Design review of an antibody Fv against a DUF1573 domain-containing protein

The starting design is an antibody Fv, with a heavy chain (HC) and a light chain (LC), modelled against a DUF1573 domain-containing protein from a Saprospiraceae bacterium. All structures and outcomes here are computed, and none has been tested in the laboratory.

Target sequence: MKNLRSLYLFRLLGLVLIAGTFSTGCISAQQTTSGNPASGDVLQFEYTHVSFGPVVKGQTRDTVYHFTNISNEPVQIDLVSACDCTTYTYPEEPIPPGGKGTLAVTFDSSSKEENETLTVDIILKNVNPATGYAYVYQVSYDFDLKLK

Starting design: VH: EVQLQESGPSLVKPSQTLSLTCSVTGDSKSLPVFSWIRKFPGNKLEYMGYIYESGNTYYHPSLKSRISITRDTSKNQYYLQLNSVTTEDTATYYCASNQLDVWGAGTTVTVSS VL: DIVLTQSPATLSVTPGDSVSLSCRASQSVSHFLHWYQQKSHESPRLLIKYAKFLESGIPSRFSGSGSGTDFTLSINSVETEDFGMYFCQQVHEQPLTFGGGTKLEIK

Folding the sequences together gives this model.
């Protein structure tokens, strides 16, 4: 696991331009696109997007996002922000350097009327030194809604 | 529990340097960022800047030429220095931790001749 | 800089009333908006993080909603201890900025 100095350099945000334009929002596993302005990372996700495909209104779908603490300090999730249609579980304890964690997500399609891409924001207690803000990671999913 | 307390002069003359201290008590090892915020007469709040545990700082662009935020880890203290003050720097000054979830009591500084 | 406009400037109510305080941003701040309470002679107190998440120890009569540019702080059944100033703050981009505040006062 490489220790990327981009976490400490605010101007490195521009250096990810090639990767961000090529596969943004793709469900490809191991894609770790970040919308964070200071994308020097403390978490690395195996993938950040899931396509559920057909979902009959009223059904639920489950998925899990896998991540690793790639920093040299403990990482702890503060909170997760998502629509009311999304429920989730995440590790509440700090994840040590090199440690792994999961974000388990359940989508409930009962309130949906059309196809959507929905996001889940993962907000850390850890503060990004380049910005003074908490680290924020975004994962997402989409679905093809089928009415009965 | 973490507690923050500001100290320093209540009156500073124009063109002088304002120096304030934030003393931190309690378990502060999990708090990597300390900020300075000020509240002007008329209830306007301004985020002045921060210092991160590594020593990295951020300063509001309008203050960058005259502000300095430093720390002394052996004393668990954080310092604000604001050079060349004017009457427009009259305010209540606060230190705060992390995402502004713990605030000091504030100290009022008047800049007047 | 992102400007936050709070309205109304003053809101006079009787204890037991339910109220809503508005914060409008000059450009989208997504969900990155916090709410603070400041009573006379006290420091600010964080109430709501990221538009809708109640800070630990804050009564459930407080709630937050909104995203993008329009945000609301709601107090269901105002209590006498709730009177004071309320500020919104965006934490989307530097410099971090605050709204001008809403004074909640007894009618």
């Amino acid at each position: 696991m490489k220790n990327l100095r981009s976490l400490y350099l605010f101007r490195l945000l521009g250096l990810v331009l090639i990767a961000g334009t090529f596969s943004t929002g793709c469900i490809s596993a191991q894609q770790t696109t970040s919308g964070n302005p200071a994308s020097g990372d403390v978490l690395q996700f195996e993938y950040t997007h899931v396509s559920f495909g057909p979902v009959v209104k009223g059904q639920t779908r489950d998925t899990v996002y896998h991540f690793t603490n790639i920093s040299n300090e403990p990482v702890q999730i503060d909170l997760v922000s998502a629509c009311d249609c999304t429920t989730y579980t995440y590790p509440e304890e700090p994840i040590p350097p090199g440690g792994k964690g999961t974000l388990a997500v359940t989508f409930d399609s009962s309130s949906k009327e059309e196809n959507e891409t929905l996001t889940v924001d993962i907000i850390l207690k850890n503060v990004n030194p380049a910005t003074g803000y908490a680290y924020v990671y975004q994962v997402s999913y989409d679905f093809d809604l089928k009415l009965k | 529990e973490v507690q923050l307390q500001e100290s320093g002069p209540s009156l500073v003359k124009p063109s002088q340097t304002l120096s304030l201290t934030c003393s931190v008590t309690g378990d502060s090892k999990s708090l990597p960022v300390f900020s300075w915020i000020r509240k002007f007469p008329g209830n306007k709040l301004e985020y002045m800047g921060y210092i991160y545990e590594s020593g990295n700082t951020y300063y509001h662009p309008s203050l960058k030429s005259r502000i300095s935020i430093t720390r002394d880890t052996s004393k668990n203290q954080y310092y604000l220095q604001l050079n060349s003050v004017t009457t427009e720097d009259t305010a209540t000054y606060y230190c705060a931790s992390n995402q502004l979830d713990v605030w000091g009591a504030g100290t009022t500084v008047t800049v007047s001749s | 800089d992102i400007v936050l406009t709070q309205s109304p400037a003053t809101l006079s109510v009787t204890p037991g009333d339910s109220v809503s305080l508005s914060c409008r941003a000059s450009q989208s701040v997504s969900h990155f908006l916090h709410w603070y309470q400041q009573k006379s002679h006290e420091s600010p107190r964080l109430l709501i993080k990221y538009a809708k998440f109640l800070e630990s120890g804050i009564p459930s009569r407080f709630s937050g909603s909104g995203s993008g540019t329009d945000f609301t702080l709601s107090i269901n059944s105002v209590e006498t201890e709730d009177f004071g100033m309320y500020f919104c703050q965006q934490v989307h981009e530097q410099p971090l900025t605050f709204g001008g505040g809403t004074k909640l006062e007894i009618k």

Numbering runs sequentially along each chain, not by an antibody scheme. Binder residues carry HC or LC, and all others belong to the target.

The heavy chain sits on a target loop. HC Pro32 and HC Val33 in CDR-H1 touch Val127, while HC Tyr50 and HC Tyr52 in CDR-H2 pack along the stretch from Val127 to Gly132 and hydrogen-bond to its backbone. In CDR-L3, LC Gln94 bonds to the Thr131 backbone and LC Leu96 rests on Tyr133.

The rest of the light chain lies mainly across strands. LC Phe32 meets Val136, LC Tyr50 covers Leu79 and Ile123, and LC Phe53 covers Leu79 and Ser81. LC Lys49 forms a salt bridge with Asp78, and LC Lys52 bonds to the Ala82 backbone.

1. With HC Pro32Ala/HC Asn56Tyr/LC Phe53Leu, the predicted interaction with the target suffers. In the starting design, HC Pro32 packs against Val127, HC Asn56 grazes Pro129, and LC Phe53 lies over Leu79 and Ser81. The variant has no dependable placement, so its new contacts cannot be read. Two contacting rings are removed while a bulky one is added beside the loop, and any of these changes could be responsible.

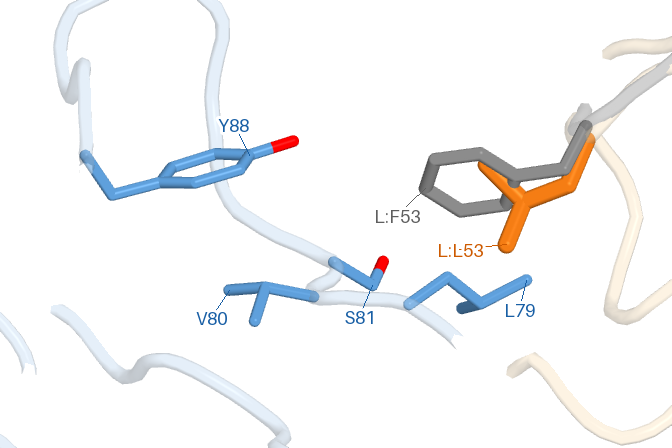
LC Phe53Leu overlaid on the earlier pose near Leu79, Val80, Ser81 and Tyr88, with the old side chain gray, the new one orange and target residues blue. Dashes in these pictures mark polar contacts in a single prediction; a bond that most other predictions lack is treated as absent in the text.

2. The LC Gln94Leu variant is predicted to lose affinity. The glutamine in CDR-L3 hydrogen-bonds to the Thr131 backbone, which a leucine side chain cannot do, and the model no longer settles on a pose. In this setting, leucine seems to offer too little in exchange for that polar contact.

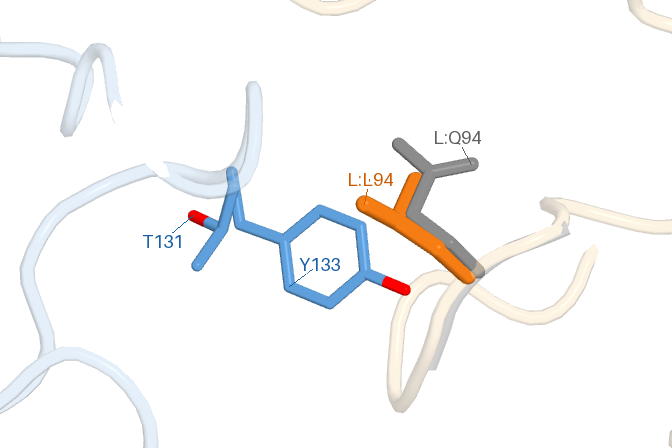
LC Gln94Leu overlaid on the earlier pose, beside Thr131 and Tyr133.

3. The change HC Tyr52Phe is classed by the prediction as affinity-reducing. The tyrosine packs against Val127 and Pro129 and bonds to the Val127 backbone, whereas the variant cannot be placed reliably. Phenylalanine lacks only the hydroxyl, which suggests that a ring alone is insufficient next to the loop's polar backbone.

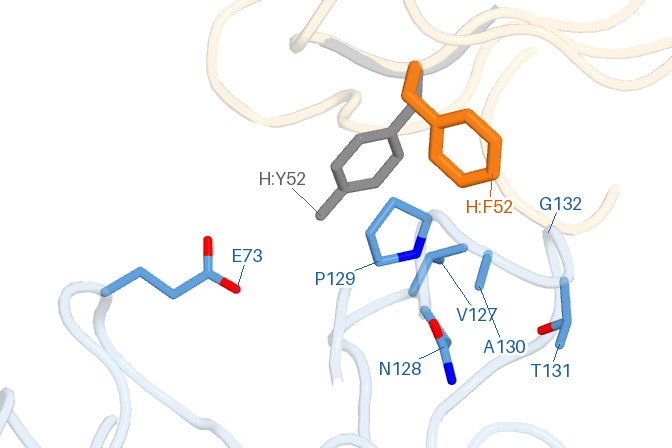
HC Tyr52Phe overlaid on the earlier pose, with Glu73 and the loop from Val127 to Gly132.

4. The HC Tyr52Lys variant looks, in the model, like a worse binder than the running best, which is still the starting design. Its pose is uncertain. Lysine can donate hydrogen bonds, but its flexible, charged side chain is probably a poor substitute for a flat ring against Val127 and Pro129.

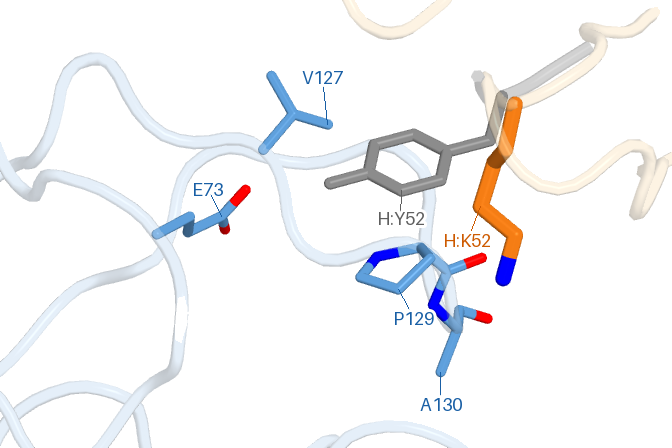
HC Tyr52Lys overlaid on the earlier pose, near Glu73, Val127, Pro129 and Ala130.

5. With LC Phe53His, the computed interaction benefits. In CDR-L2, histidine keeps the packing that phenylalanine had against Leu79 and Ser81, and adds a hydrogen bond to Ser81. This patch puts a hydrophobic side chain close to a hydroxyl, and a ring with polar nitrogens plausibly suits both. The change is carried forward in the new running best.

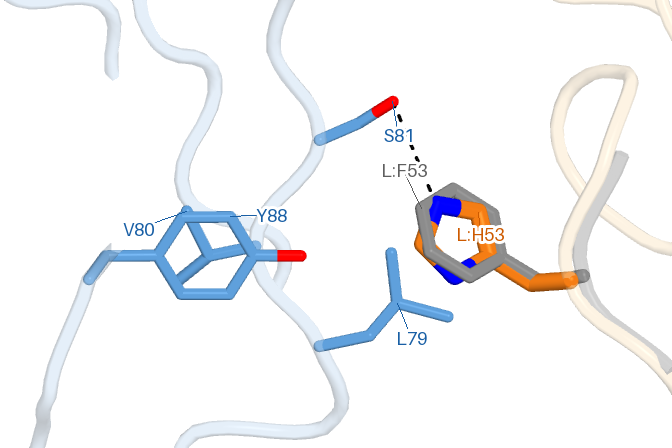
LC Phe53His beside Leu79, Val80, Ser81 and Tyr88.

6. The LC Val91Ala variant is expected to lose affinity. Valine at this CDR-L3 position packs against Tyr133. Alanine still touches it, but the binder shifts on the target. The two lost methyl groups may be needed to fill the space beside the tyrosine ring, so a contact can survive while the fit loosens.

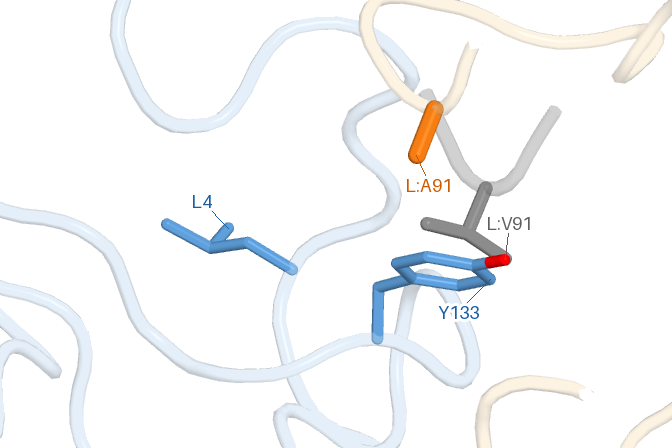
LC Val91Ala with Leu4 and Tyr133.

7. The combination HC Pro32Thr/HC Tyr58Ile/LC Tyr50Phe is predicted to be strongly affinity-reducing. In the running best, HC Pro32 touches Val127, HC Tyr58 has no consistent target contact, and LC Tyr50 spans Leu79 and Ile123. No trustworthy pose emerges for the variant. Losing the proline's rigidity or the LC tyrosine's hydroxyl could matter, but the three changes cannot be separated.

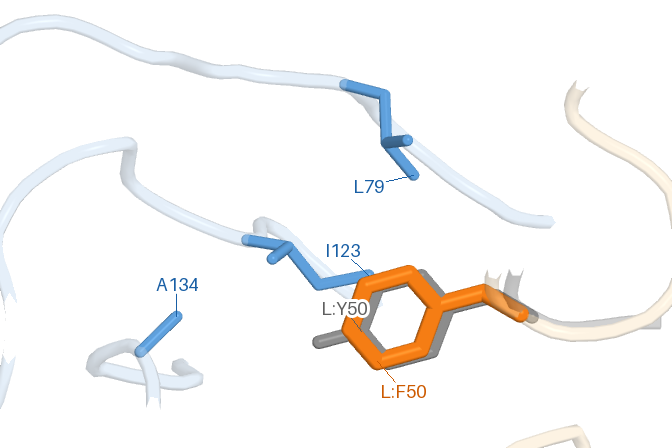
LC Tyr50Phe overlaid on the earlier pose, near Leu79, Ile123 and Ala134.

8. The LC Gln94Leu variant, now built on the design with LC His53, looks like a far worse binder than the running best in the prediction. Here the glutamine only brushes Thr131, yet replacing it again leaves the placement unresolved. So light a contact does not explain so large a loss, and the hydrogen bond seen in the starting design cannot be the whole story.

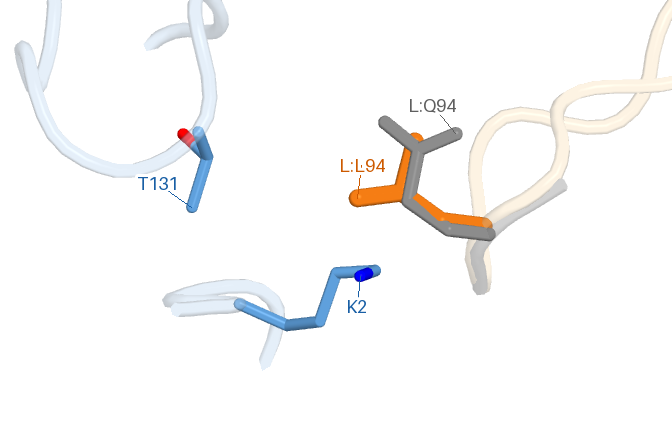
LC Gln94Leu overlaid on the earlier pose, with Lys2 and Thr131.

9. With HC Val33Ile/HC Tyr50Phe/LC Tyr50His, the modelled interaction suffers badly. Beforehand, HC Val33 packs against Val127 and Gly132, and LC Tyr50 against Leu79 and Ile123. HC Tyr50 lies on Thr131 and Gly132 and bonds to the backbone from Ala130 to Gly132. The variant finds no stable placement. Removing the HC tyrosine's hydroxyl is a plausible cause, though crowding by the isoleucine or the smaller LC ring could also contribute.

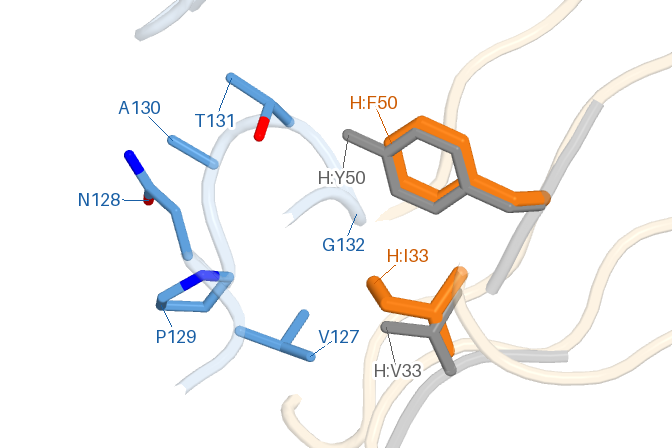
HC Val33Ile/HC Tyr50Phe overlaid on the earlier pose, along the loop from Val127 to Gly132.

10. The HC Tyr52Lys variant of the current running best loses much of its predicted affinity, and its pose is again in doubt. In this background the tyrosine packs against Val127 and Pro129 without a hydrogen bond. That points to the shape and packing of the ring as part of what lysine fails to replace.

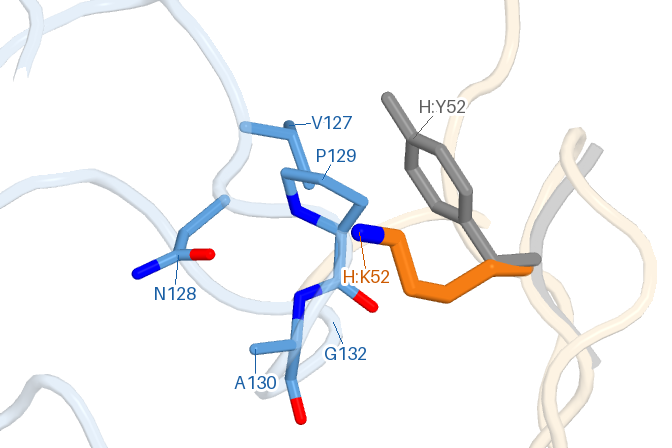
HC Tyr52Lys overlaid on the earlier pose, near Val127, Asn128, Pro129, Ala130 and Gly132.

11. The change HC Tyr52Val is computed to be strongly affinity-reducing. The model cannot place this variant with any certainty. Valine is hydrophobic but short, and probably cannot span Val127 and Pro129 as tyrosine does. Taken with phenylalanine and lysine, it suggests that this position favors a ring and a polar group together.

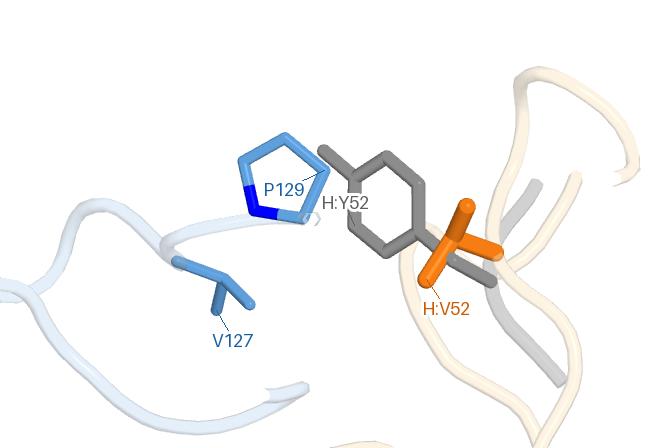
HC Tyr52Val beside Val127 and Pro129.

12. The LC Tyr50Ser variant is modelled as a far worse binder than the running best. Tyrosine bridges Leu79 and Ile123 on the target's strands, and with serine no convincing pose remains. Serine keeps a hydroxyl but has neither the reach nor the surface of the ring, so the likely cost is an uncovered hydrophobic patch.

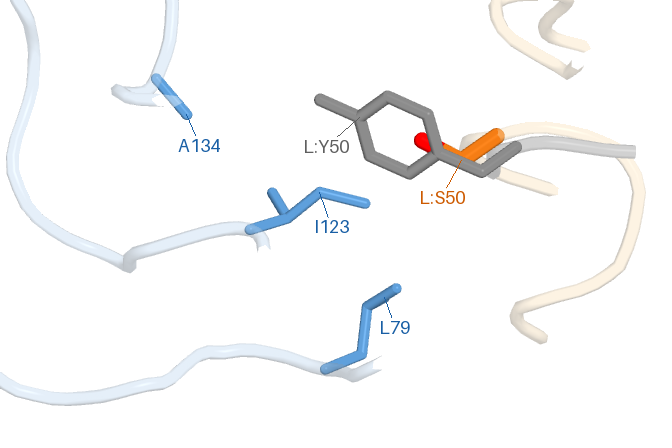
LC Tyr50Ser overlaid on the earlier pose, near Leu79, Ile123 and Ala134.

13. With LC Leu96Thr, the predicted interaction is essentially unaffected. Threonine packs against Tyr133 as leucine does, and LC Gln94 now touches that ring too. Elsewhere, LC His31 loses its hydrogen bond and packing with Asp121. The gains and losses may offset each other, and this CDR-L3 position appears to tolerate a smaller, more polar side chain. The change is not kept.

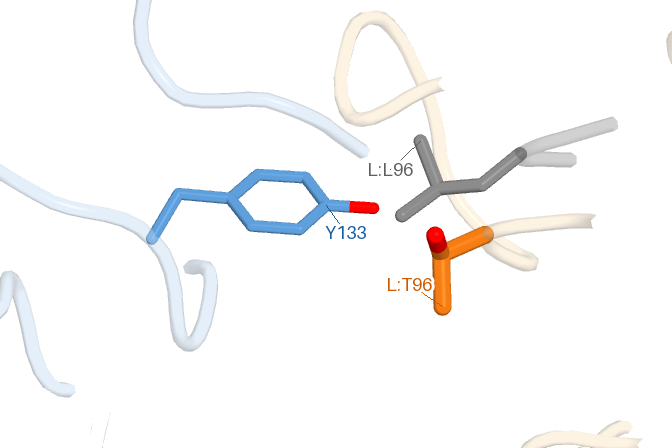
LC Leu96Thr against Tyr133.

14. The HC Tyr52His/LC His31Phe/LC Gln94Leu variant is predicted to gain affinity. HC His52 keeps the packing against Val127 and Pro129 and bonds to the Val127 backbone, in keeping with a preference for a polar ring. In CDR-L1, LC Phe31 gives up the histidine's hydrogen bond to Asp121 but packs against both Asp121 and Ile123. LC Leu94 rests on Thr131 and Tyr133, where glutamine only skimmed Thr131. The pose moves, bringing HC Asn56 onto Pro129 and LC Lys49 onto Leu79, and also putting HC Glu53 near the like-charged Glu73. No single change can take the credit. Since LC Gln94Leu lowers predicted affinity both times it is tried alone, its fit here probably depends on the accompanying changes or the new pose. All three are carried forward.

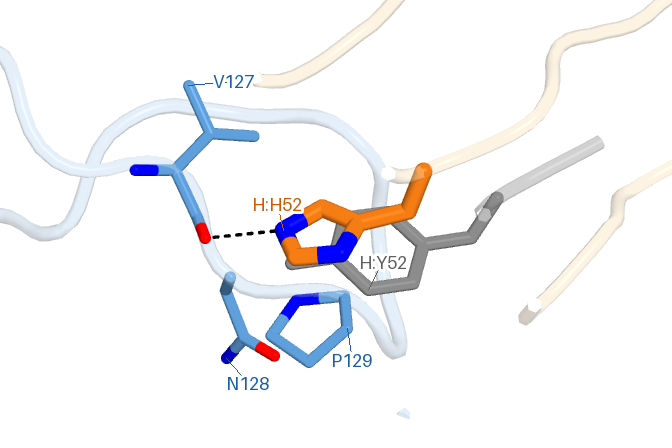
HC Tyr52His beside Val127, Asn128 and Pro129.

15. The combination HC Pro32Val/HC Tyr50His/LC His53Leu is expected to be strongly affinity-reducing. HC Val32 still touches Val127. HC His50 keeps the packing on Thr131 and Gly132, but bonds only to the Pro129 backbone, whereas tyrosine bonds all along Pro129 to Gly132. LC Leu53 loses the packing and hydrogen bond at Ser81 and hardly reaches Leu79. As the binder shifts, LC Phe31 picks up Ser81, while HC Val33 and HC His52 let go of Val127. Thinner hydrogen bonding on both chains could account for the drop, though no change is isolated.

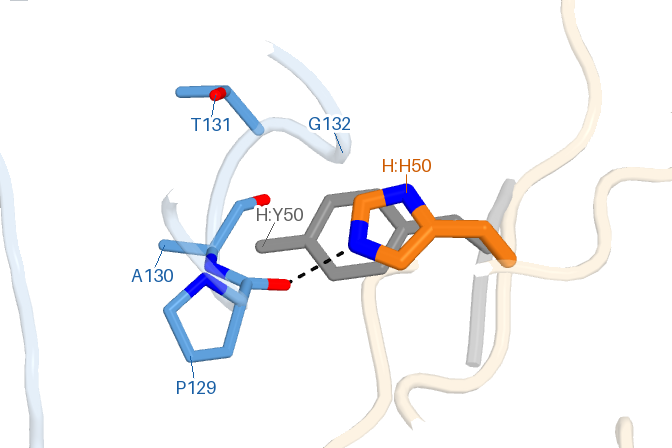
HC Tyr50His with the old binder overlaid on the new pose, along Pro129, Ala130, Thr131 and Gly132.

16. The LC Phe32Leu variant looks, by prediction, like a far better binder than the running best. Phenylalanine at this CDR-L1 position touches Val136 as well as Leu4 and Tyr8 near the target's N terminus, while leucine touches only Val136. The binder resettles, with LC Ser30 hydrogen-bonding to Asp121 and Gln138 and LC Phe31 packing against Ser81. HC Val33 and HC His52 lose their contacts with Val127, including the backbone bond. The smaller side chain probably lets CDR-L1 seat more closely on the strands, which seems to outweigh those losses. The change is carried forward.

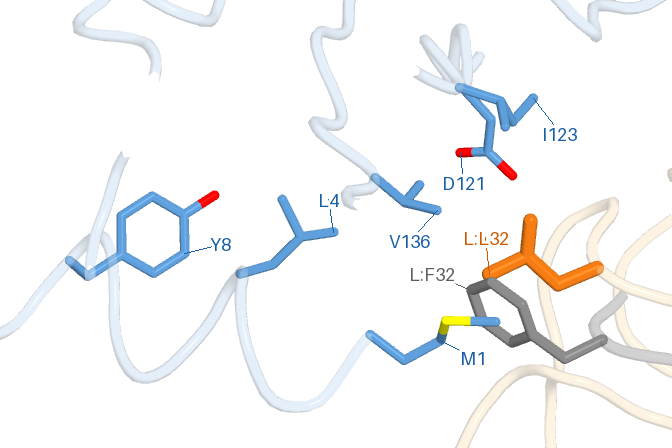
LC Phe32Leu with Met1, Leu4, Tyr8, Asp121, Ile123 and Val136.

17. With HC Val33Leu, the computed interaction suffers greatly. Valine touches only Gly132, and the longer leucine reaches Val127 as well. The pose shifts, restoring the bond from HC His52 to the Val127 backbone, the packing of LC Phe31 on Ile123, and the salt bridge from LC Lys49 to Asp78. However, LC Ser30 loses its bonds to Asp121 and Gln138, and LC Phe31 leaves Ser81. This undoes the CDR-L1 gains of the previous variant, suggesting that extra bulk against the loop tips the light chain out of a more valuable position.

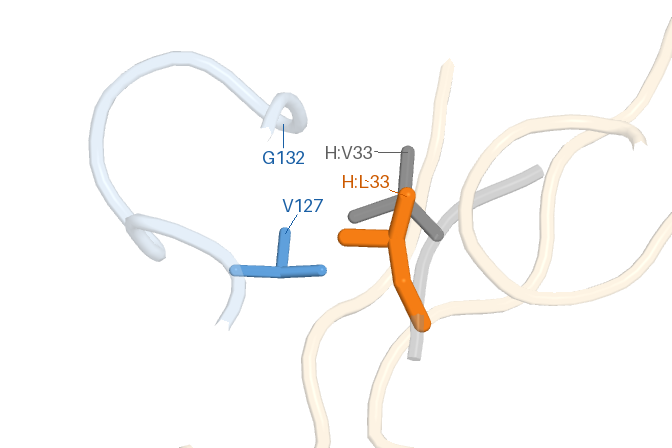
HC Val33Leu beside Val127 and Gly132.

The best design overall is variant 16, which carries HC Tyr52His/LC His31Phe/LC Phe32Leu/LC Phe53His/LC Gln94Leu. It is predicted to bind far better than the starting design, and its interface is modelled with confidence.

Final design: VH: EVQLQESGPSLVKPSQTLSLTCSVTGDSKSLPVFSWIRKFPGNKLEYMGYIHESGNTYYHPSLKSRISITRDTSKNQYYLQLNSVTTEDTATYYCASNQLDVWGAGTTVTVSS VL: DIVLTQSPATLSVTPGDSVSLSCRASQSVSFLLHWYQQKSHESPRLLIKYAKHLESGIPSRFSGSGSGTDFTLSINSVETEDFGMYFCQQVHELPLTFGGGTKLEIK

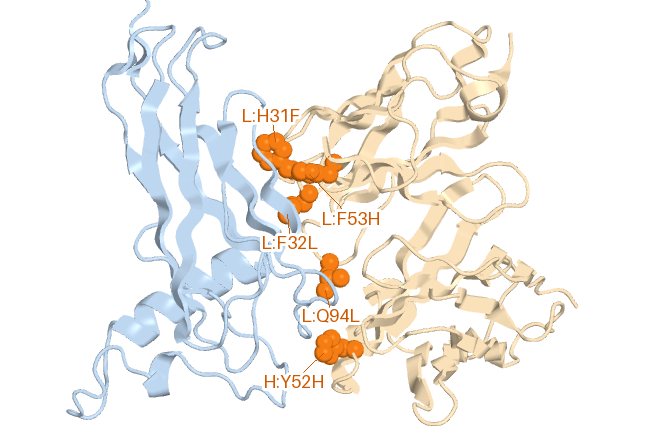
The whole final complex, with the target pale blue, the binder pale orange and the side chains that differ from the start shown as orange spheres.

On the target's strands, the predictions favor hydrophobic cover edged with hydrogen bonds. That means a large aromatic at LC 50 over Leu79 and Ile123, and histidine at LC 53, where it packs on Leu79 and bonds to Ser81 and the Val80 backbone. Leucine is preferred to phenylalanine at LC 32 against Val136, with LC Ser30 bonding to Asp121 and Gln138. In the final model, LC Phe31 packs on Ser81, Ala82 and Asp121, and LC Lys52 forms a salt bridge with Asp84.

On the loop, they favor polar rings: tyrosine at HC 50 to bond along the backbone from Pro129 to Gly132, and histidine or tyrosine at HC 52 against Pro129. Proline at HC 32 stays on Val127, although it is never changed alone. Tyr133 is served by valine at LC 91 and leucine or threonine at LC 96, while leucine at LC 94 is favored only alongside other changes.

The predictions argue against phenylalanine, lysine or valine at HC 52, against serine at LC 50 or alanine at LC 91, and against added bulk at HC 33. Extra contact with Val127 is not favored when it costs CDR-L1 its hold on Asp121 and Gln138.